# Antibody mutations against a PqqD family protein

The target's only tyrosine lay on a strand in the binding site, among valine and leucine side chains and beside a short, serine-containing loop. This target was a PqqD family protein from Pseudomonadota, and the binder was an antibody Fv.

Target sequence: MQLSDRFAVSADVVAREVGGEMVLLDLSSGQYFGLDPVGGRIWELLAEGPRELAELCDSVEAEFEAPRDRIEADLLALAKQLKDQDLIVAA

Starting design: VH: QVQLVQSGAEVKKPGSSVKVSCKASGGSISLNVVHWVRQAPGQGLEWMGGILPDFDLIDYNQRFKGRVTITADESTSTAYMELSSLRSEDTAVYYCARTKAGDSMLGPLQYWGQGTLVTVSS VL: DIVMTQTPLSLSVTPGQPASISCRSSQSLVAPNGENRLHWYLQKPGQSPQLLIYFASNRASGVPDRFSGSGSGTDFTLKISRVEAEDVGVYYCMQSIQNPRTFGQGTKLEIK

Predicted complex (target, then binder):
């Protein structure tokens, strides 16, 4: 997993704000996945179209107060989790 | 602990409609799928449909599609099932059932209402 | 639709003896994560159904350990190691791998 990797959201996944948090539902498995506010924003950006992880880091840095190196580490971890659950796909 | 309380028994004429309510209390209902299941006298269980209000997802057993309408009001934690064009063979006990909040959408029916007898007679 | 077939449909058991109920599905009930989406319910006389076993083998809260579930894919079994008078009622299996959710025909358990 590298910041130059490009991903799109899976066509089987729908998202809704539930109780103030983003929740993903994978229609193929019936499983729910919760996202924190930063993860929810990343999902919104990916839902607009395919993105490189570096591009997502740029957006998060512009919108949230956090060091760039922390943003990159957290985004790589999140992308790995989403990919491992088939919620995002290589684009 | 979630408790499901349904509206009372009804006697209906053929061709009319019935709307049964199912109110949840005593726990989280977030990400809760509400199912409707009926049981004719002396018969087995038949799934009618279900709703996941958080995602605006509704699915019906094809056998009942066109006659069954399932809705929910999240502000009152109440689901409704309306069955139209009633026939004598619709005489049954109607149950609501809910998954545990946050469990898989394809999980078991964890909580059951007490059932609502609907009698359709001429 | 997935057809769920239970055998036997009726069972008469002497208290203290074991009982076994079979449920067979017309299609695999295995989810992508390996989980068997098969559940067992007991409906005691005059009551709503209650969950006994979920995901083929997990006992629901408050269910005695004399109840056990096993099986995978298309063939599932509910066993009661020692039947008690309170176990009378109708047992149903249900699949939740797809809609419509479908139940077996039921197995009525009675005490001899």
């Amino acid at each position: 997993m590298q910041l130059s990797d490009r991903f799109a959201v899976s066509a089987d996944v729908v998202a809704r704000e539930v109780g103030g948090e983003m929740v993903l539902l994978d229609l193929s498995s019936g499983q729910y996945f919760g996202l924190d506010p930063v993860g929810g924003r990343i999902w919104e950006l990916l839902a607009e179209g395919p993105r490189e992880l570096a591009e997502l880091c740029d957006s998060v840095e512009a919108e949230f107060e956090a060091p760039r190196d922390r943003i990159e580490a957290d985004l790589l971890a999140l992308a790995k989790q989403l990919k491992d659950q088939d919620l995002i796909v290589a684009a | 602990q979630v408790q499901l309380v349904q509206s009372g028994a009804e006697v209906k004429k053929p061709g009319s409609s019935v709307k049964v309510s199912c109110k949840a209390s005593g726990g989280s209902i977030s990400l809760n799928v509400v199912h409707w299941v009926r049981q004719a006298p002396g018969q087995g269980l038949e799934w009618m449909g279900g709703i996941l209000p958080d995602f605006d997802l509704i699915d019906y057993n094809q056998r009942f599609k066109g006659r069954v309408t399932i809705t929910a009001d999240e502000s009152t934690s109440t689901a409704y099932m309306e069955l139209s064009s009633l026939r004598s063979e619709d005489t049954a006990v109607y149950y609501c059932a809910r998954t545990k909040a946050g469990d898989s959408m394809l999980g078991p029916l964890q909580y059951w209402g007490q059932g609502t007898l609907v009698t359709v007679s001429s | 639709d997935i057809v769920m077939t239970q055998t036997p449909l009726s069972l008469s058991v002497t208290p203290g003896q074991p009982a076994s109920i079979s449920c067979r599905s017309s299609q695999s009930l295995v989810a992508p994560n390996g989980e068997n989406r098969l559940h067992w319910y007991l409906q005691k006389p005059g009551q709503s159904p209650q969950l006994l076993i979920y995901f083929a083998s997990n006992r629901a809260s408050g269910v005695p350990d004399r109840f056990s579930g096993s099986g995978s894919g298309t063939d599932f079994t509910l066993k009661i190691s020692r039947v008690e008078a309170e176990d009378v009622g109708v047992y149903y299996c249900m699949q939740s791998i797809q809609n419509p959710r479908t139940f077996g025909q039921g197995t009525k358990l009675e005490i001899k």

All structures described here, and every gain, loss or lack of change, were estimated by computation rather than measured. Antibody residues are marked HC (heavy chain) or LC (light chain), and numbering is sequential along each chain.

## Tryptophan in place of HC Asp54

The first mutant had tryptophan in place of HC Asp54, a CDR-H2 residue resting against target Val18. Predicted affinity fell sharply, and the starting design was retained. The mutant could not be placed reliably on the target. Excess bulk, loss of the negative charge, or both may have been responsible.

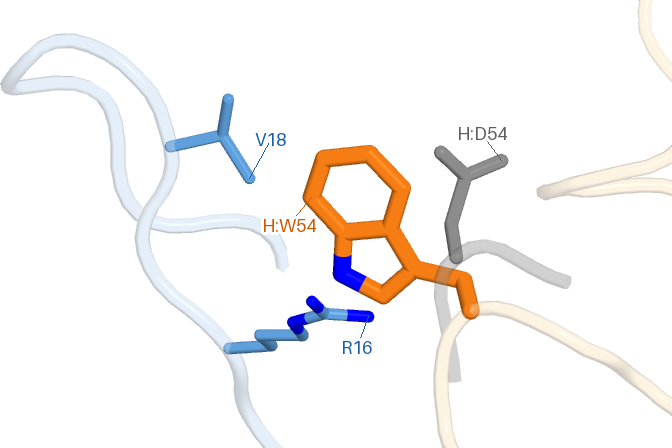
Tryptophan (orange) in place of HC Asp54 (gray), with target Arg16 and Val18 (blue). Only one of the repeated predictions is pictured each time, with dashes for its possible hydrogen bonds; the description keeps to bonds found in a majority of the models.

## Tyrosine in place of HC Met105

In CDR-H3, HC Met105 touched target Leu25 and Gly30 and shared a backbone-to-backbone hydrogen bond with that glycine. With tyrosine in its place, the mutant scored about level with the start and was set aside. The ring kept those interactions and also reached target Leu27 and Tyr32, without evident benefit.

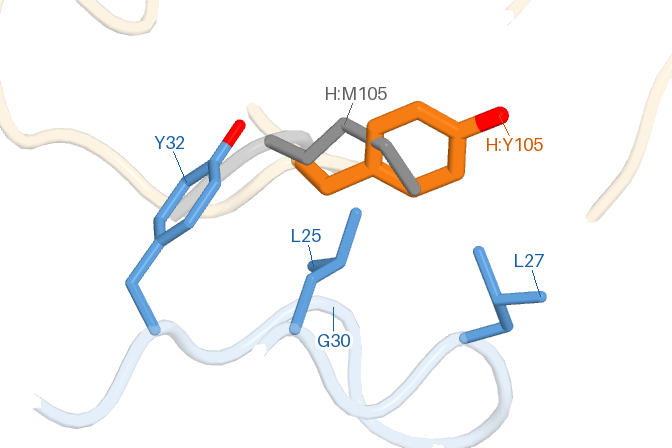
Tyrosine in place of HC Met105, with target Leu25, Leu27, Gly30 and Tyr32.

## Phenylalanine in place of HC Leu106

Phenylalanine went in place of HC Leu106, a CDR-H3 residue lying against target Gly30. The mutation was expected to enhance affinity and gave the best design so far. The ring covered target Leu27, Ser29 and Gly30, while LC Arg37 gained a hydrogen bond to the backbone of target Ser28. Glycine leaves its backbone accessible, which probably suited a flat ring better than a branched side chain.

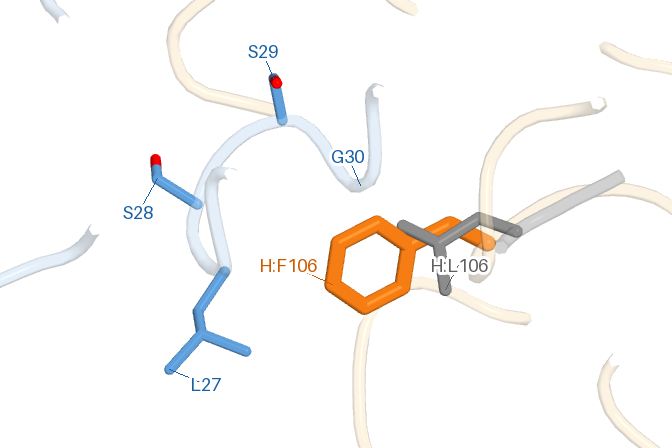
Phenylalanine in place of HC Leu106, with target Leu27, Ser28, Ser29 and Gly30.

## Aspartate in place of HC Phe55

HC Phe55 in CDR-H2 nestled among target Val14, Ala15, Arg16, Val23, Leu25 and Tyr32, with a backbone hydrogen bond to the arginine. Aspartate in its place was predicted to destabilize the complex severely and was dropped. No dependable binding arrangement emerged, plausibly because a short, charged group filled this largely nonpolar patch poorly and was costly to remove from water.

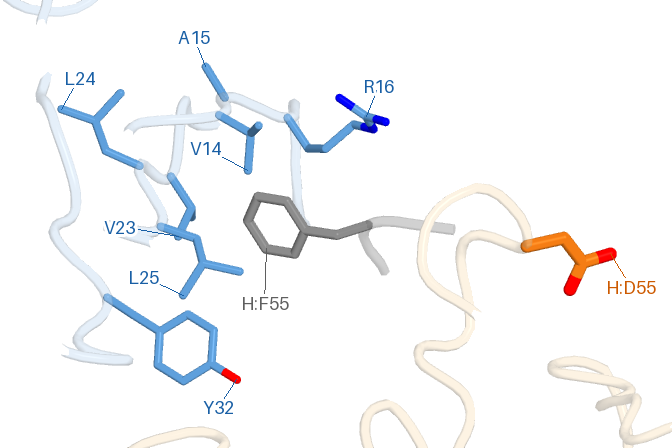
Aspartate in place of HC Phe55, overlaid on the earlier design's pose, with target Val14, Arg16, Val23, Leu25 and Tyr32.

## Phenylalanine in place of HC Leu31

In the best design so far, HC Leu31 of CDR-H1 contacted target Val23 and Tyr32. The mutant with phenylalanine there was expected to be a weaker binder, so leucine stayed. The ring additionally reached target Val18, but HC Met105 lost a contact it had by then made with target Leu27. The extra bulk may have shifted the neighboring loops.

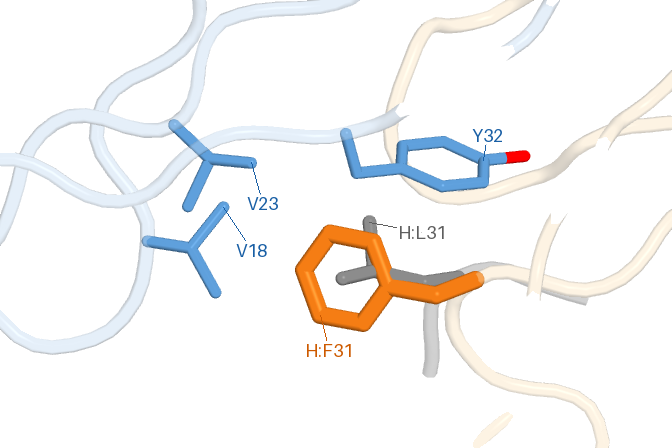
Phenylalanine in place of HC Leu31, with target Val18, Val23 and Tyr32.

## Tryptophan in place of HC Met105

Tryptophan was tried in place of HC Met105, which lay against target Leu25, Leu27 and Gly30. This mutant scored below the best design so far and was discarded. It kept the backbone hydrogen bond and contacts with target Leu25 and Gly30 but lost Leu27, suggesting that the double ring fitted awkwardly.

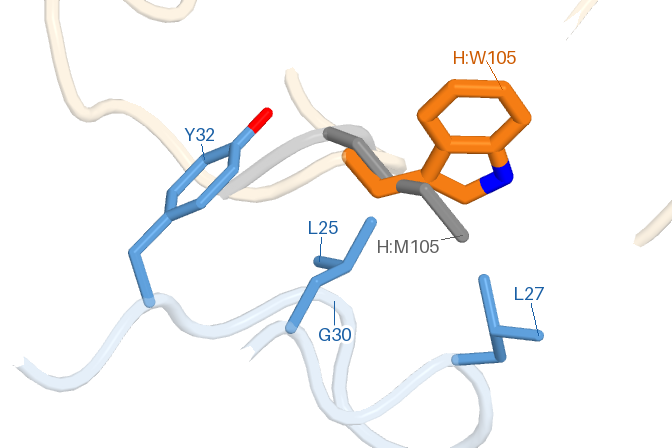
Tryptophan in place of HC Met105, with target Leu25, Leu27, Gly30 and Tyr32.

## Tryptophan in place of HC Leu52

HC Leu52 in CDR-H2 leaned on target Tyr32. Tryptophan in its place was expected to reduce affinity greatly, and leucine was kept. The modelled complex had no trustworthy geometry. Since HC Leu31 and HC Phe55 shared the same tyrosine, there was probably little room for a large ring.

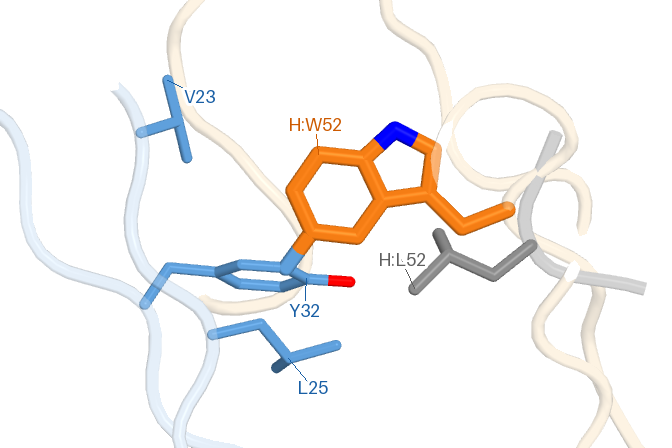
Tryptophan in place of HC Leu52, with target Val23, Leu25 and Tyr32.

## Asparagine in place of HC Asp54

Asparagine in place of HC Asp54 put a neutral residue of similar size at the position touching target Val18. Predicted affinity fell, and aspartate remained. The valine contact persisted, so packing did not explain the decline. The negative charge may have mattered, perhaps through longer-range attraction to target Arg16.

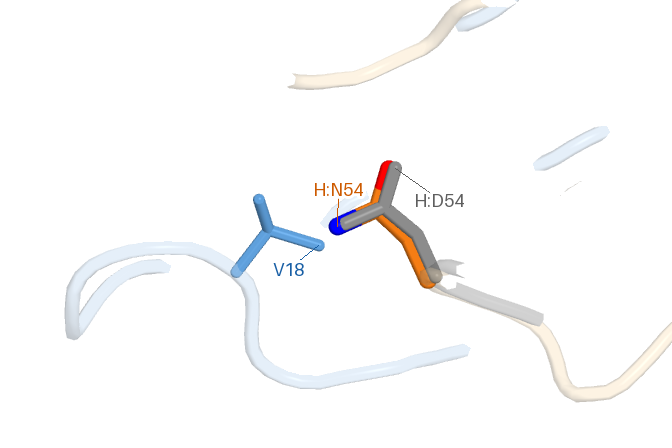
Asparagine in place of HC Asp54, with target Val18.

## Isoleucine in place of HC Met105

The next mutant carried isoleucine in place of HC Met105, whose partners were still target Leu25, Leu27 and Gly30. The mutation was predicted to stabilize the complex and was carried forward alongside HC Phe106. Isoleucine traded target Leu27 for Tyr32 and preserved the other contacts, including the backbone hydrogen bond. Its compact, less flexible shape may have fitted more readily than methionine or either aromatic residue.

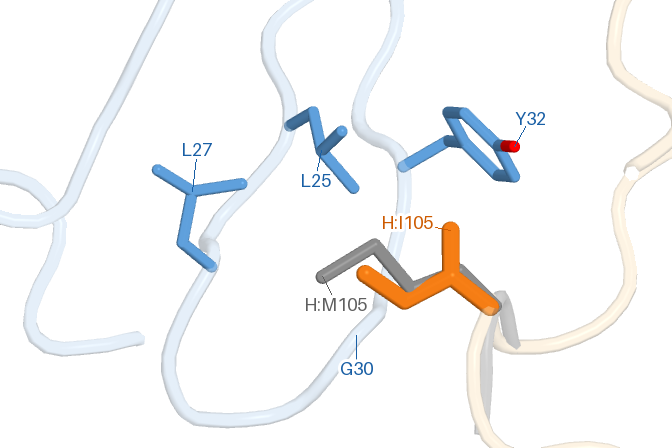
Isoleucine in place of HC Met105, with target Leu25, Leu27, Gly30 and Tyr32.

## Valine in place of HC Phe55

Valine went in place of HC Phe55, which spanned target Val14, Ala15, Arg16, Val23, Leu25 and Tyr32. The mutant scored far below the best design so far and was not kept. As with aspartate, its position on the target was uncertain. Hydrophobicity alone was apparently insufficient without the ring's reach.

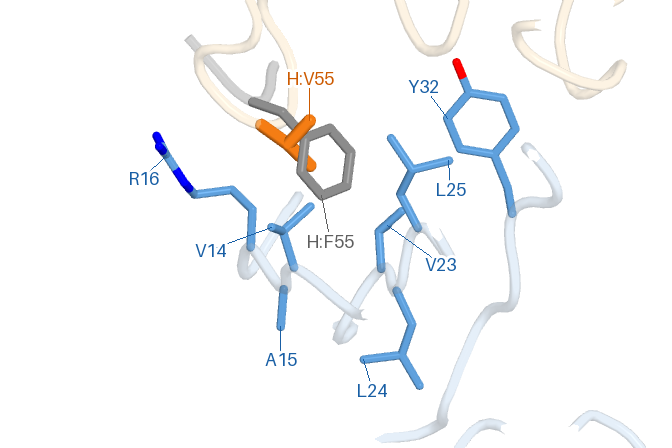
Valine in place of HC Phe55, with target Val14, Arg16, Val23, Leu25 and Tyr32.

## Serine in place of LC Pro32

LC Pro32 in CDR-L1 only grazed target Ser28. Serine in its place left predicted affinity essentially unchanged, and proline stayed. The new contact was just as marginal, consistent with a tolerant position at the rim.

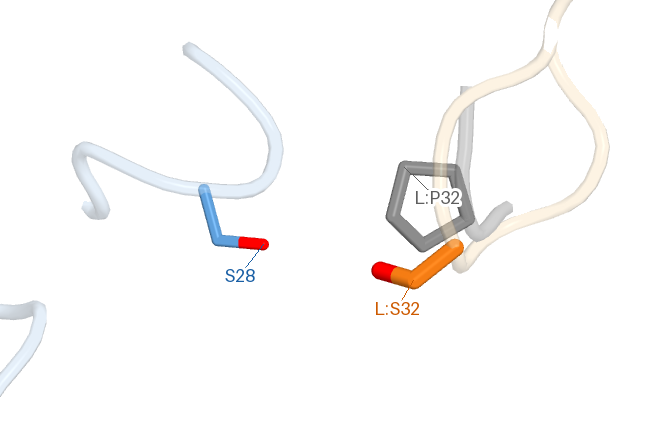
Serine in place of LC Pro32, with target Ser28.

## Glutamate in place of HC Asp54

Glutamate in place of HC Asp54 lengthened the acidic side chain that met target Val18. The mutant was expected to bind about as well as the best design so far and was not adopted. It still touched the valine. Together with the asparagine and tryptophan results, this suggested a preference for negative charge.

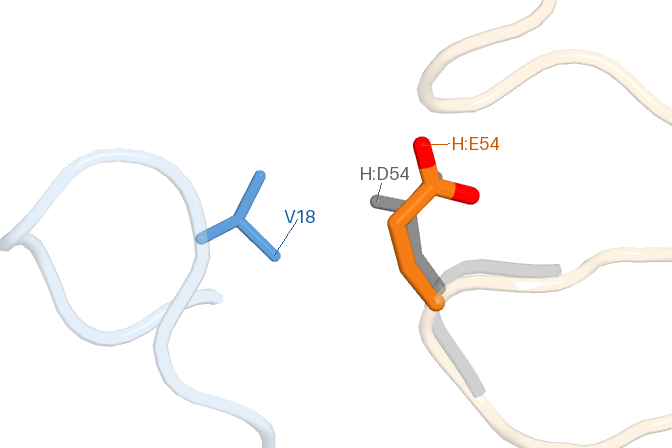
Glutamate in place of HC Asp54, with target Val18.

## Serine in place of HC Asn32

HC Asn32 in CDR-H1 had no consistent contact with the target. With serine in its place, predicted affinity rose, and the mutation joined HC Ile105 and HC Phe106 in the best design so far. Serine made no lasting contact either, leaving the gain unexplained, although a smaller residue might have helped its loop settle.

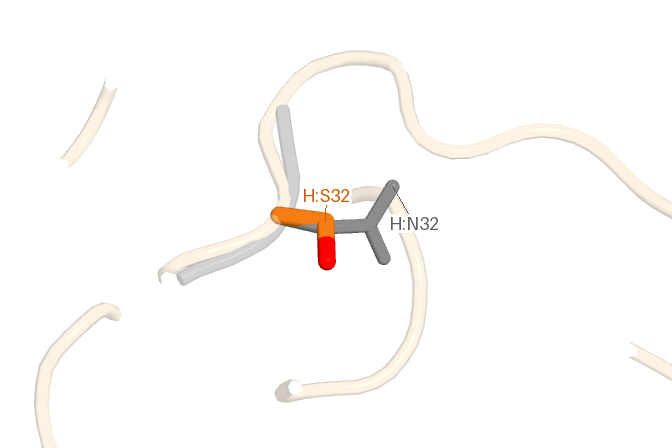
Serine in place of HC Asn32, with no target residue near enough to show.

## Arginine in place of HC Ser30

Arginine was introduced in place of HC Ser30, a CDR-H1 residue that brushed target Val18. Predicted affinity held steady, so serine was retained. Arginine rested on the valine and formed a salt bridge with target Glu21, while HC Asp56 gained one with target Arg16. The cost of drawing these charges away from water may have offset their attraction.

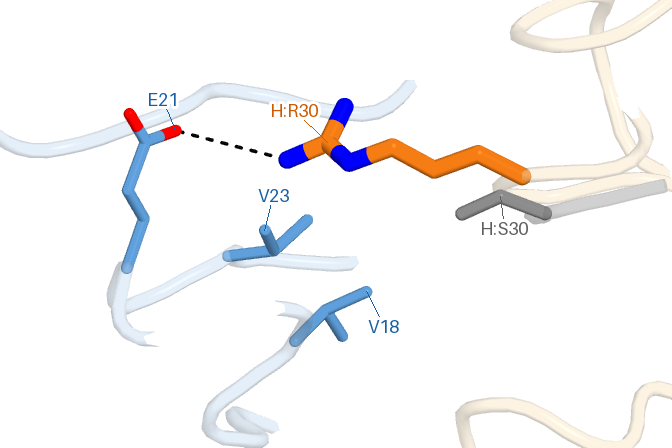
Arginine in place of HC Ser30, with target Val18, Glu21 and Val23.

## Glycine in place of HC Lys100

HC Lys100 in CDR-H3 had no regular partner on the target. Glycine in its place was predicted to leave the complex about as stable and was not carried forward. It also lacked a partner, though HC Phe106 regained a contact with target Leu27 that had lapsed. The lysine side chain seemed to contribute little.

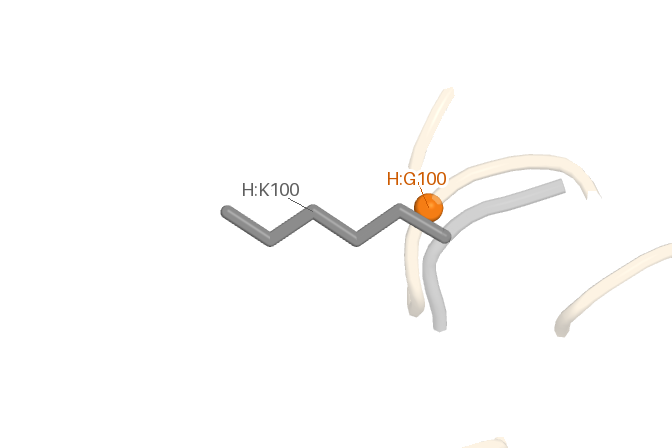
Glycine in place of HC Lys100, with no target residue near enough to show.

## Histidine in place of HC Phe106

Histidine went in place of HC Phe106, which covered target Ser29 and Gly30. The mutant scored on a par with the best design so far, and phenylalanine stayed. Histidine kept those contacts and hydrogen-bonded to the backbones of target Leu27 and Ser28. Elsewhere, HC Ser104 met target Gly30, and HC Leu31 lost target Val23. A flat ring, polar or not, appeared to suit this position.

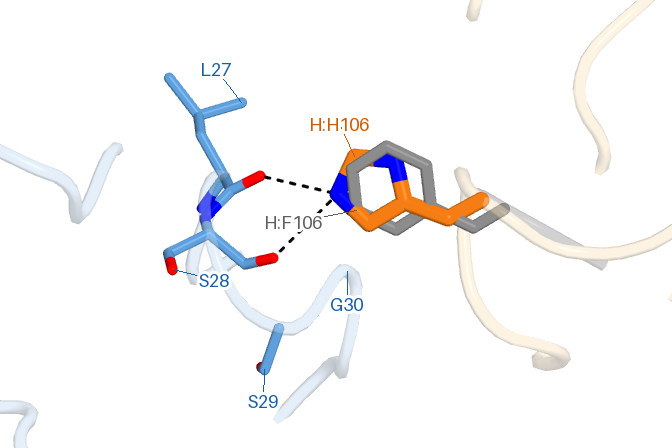
Histidine in place of HC Phe106, with target Leu27, Ser28, Ser29 and Gly30.

## The resulting design

The best design overall combined serine in place of HC Asn32, isoleucine in place of HC Met105 and phenylalanine in place of HC Leu106. It was expected to be a much stronger binder than the start, and its interface was modelled with confidence.

Final design: VH: QVQLVQSGAEVKKPGSSVKVSCKASGGSISLSVVHWVRQAPGQGLEWMGGILPDFDLIDYNQRFKGRVTITADESTSTAYMELSSLRSEDTAVYYCARTKAGDSIFGPLQYWGQGTLVTVSS VL: DIVMTQTPLSLSVTPGQPASISCRSSQSLVAPNGENRLHWYLQKPGQSPQLLIYFASNRASGVPDRFSGSGSGTDFTLKISRVEAEDVGVYYCMQSIQNPRTFGQGTKLEIK

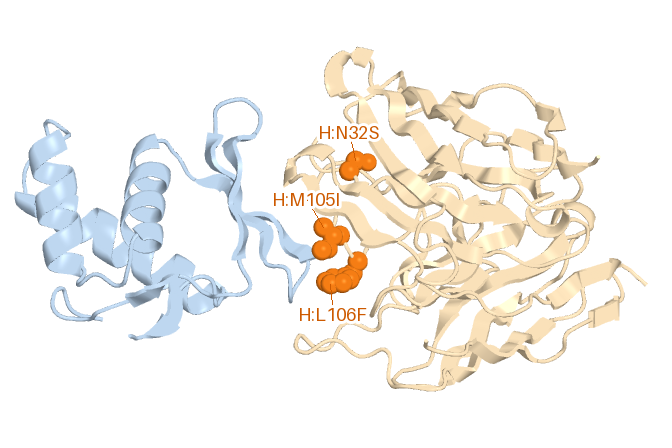
The whole final complex, with the target pale blue, the antibody pale orange and side chains differing from the start as orange spheres.

## What this target wanted from a binder

The predictions favored nonpolar coverage of the target's strands, centered on the aromatic ring of HC Phe55, with HC Leu31 and HC Leu52 against target Tyr32. They preferred an acidic residue at HC position 54, compact isoleucine at HC 105 with its backbone bonded to target Gly30, and phenylalanine or histidine at HC 106. LC Arg37 held the backbone of target Ser28, while serine at HC 32 seemed to help indirectly.

The changes to avoid, by the same predictions, were aspartate or valine at HC 55, loss of the charge at HC 54, phenylalanine at HC 31 and tryptophan at HC 52, 54 or 105. Extra salt bridges or hydrogen bonds at the rim did not necessarily raise predicted affinity.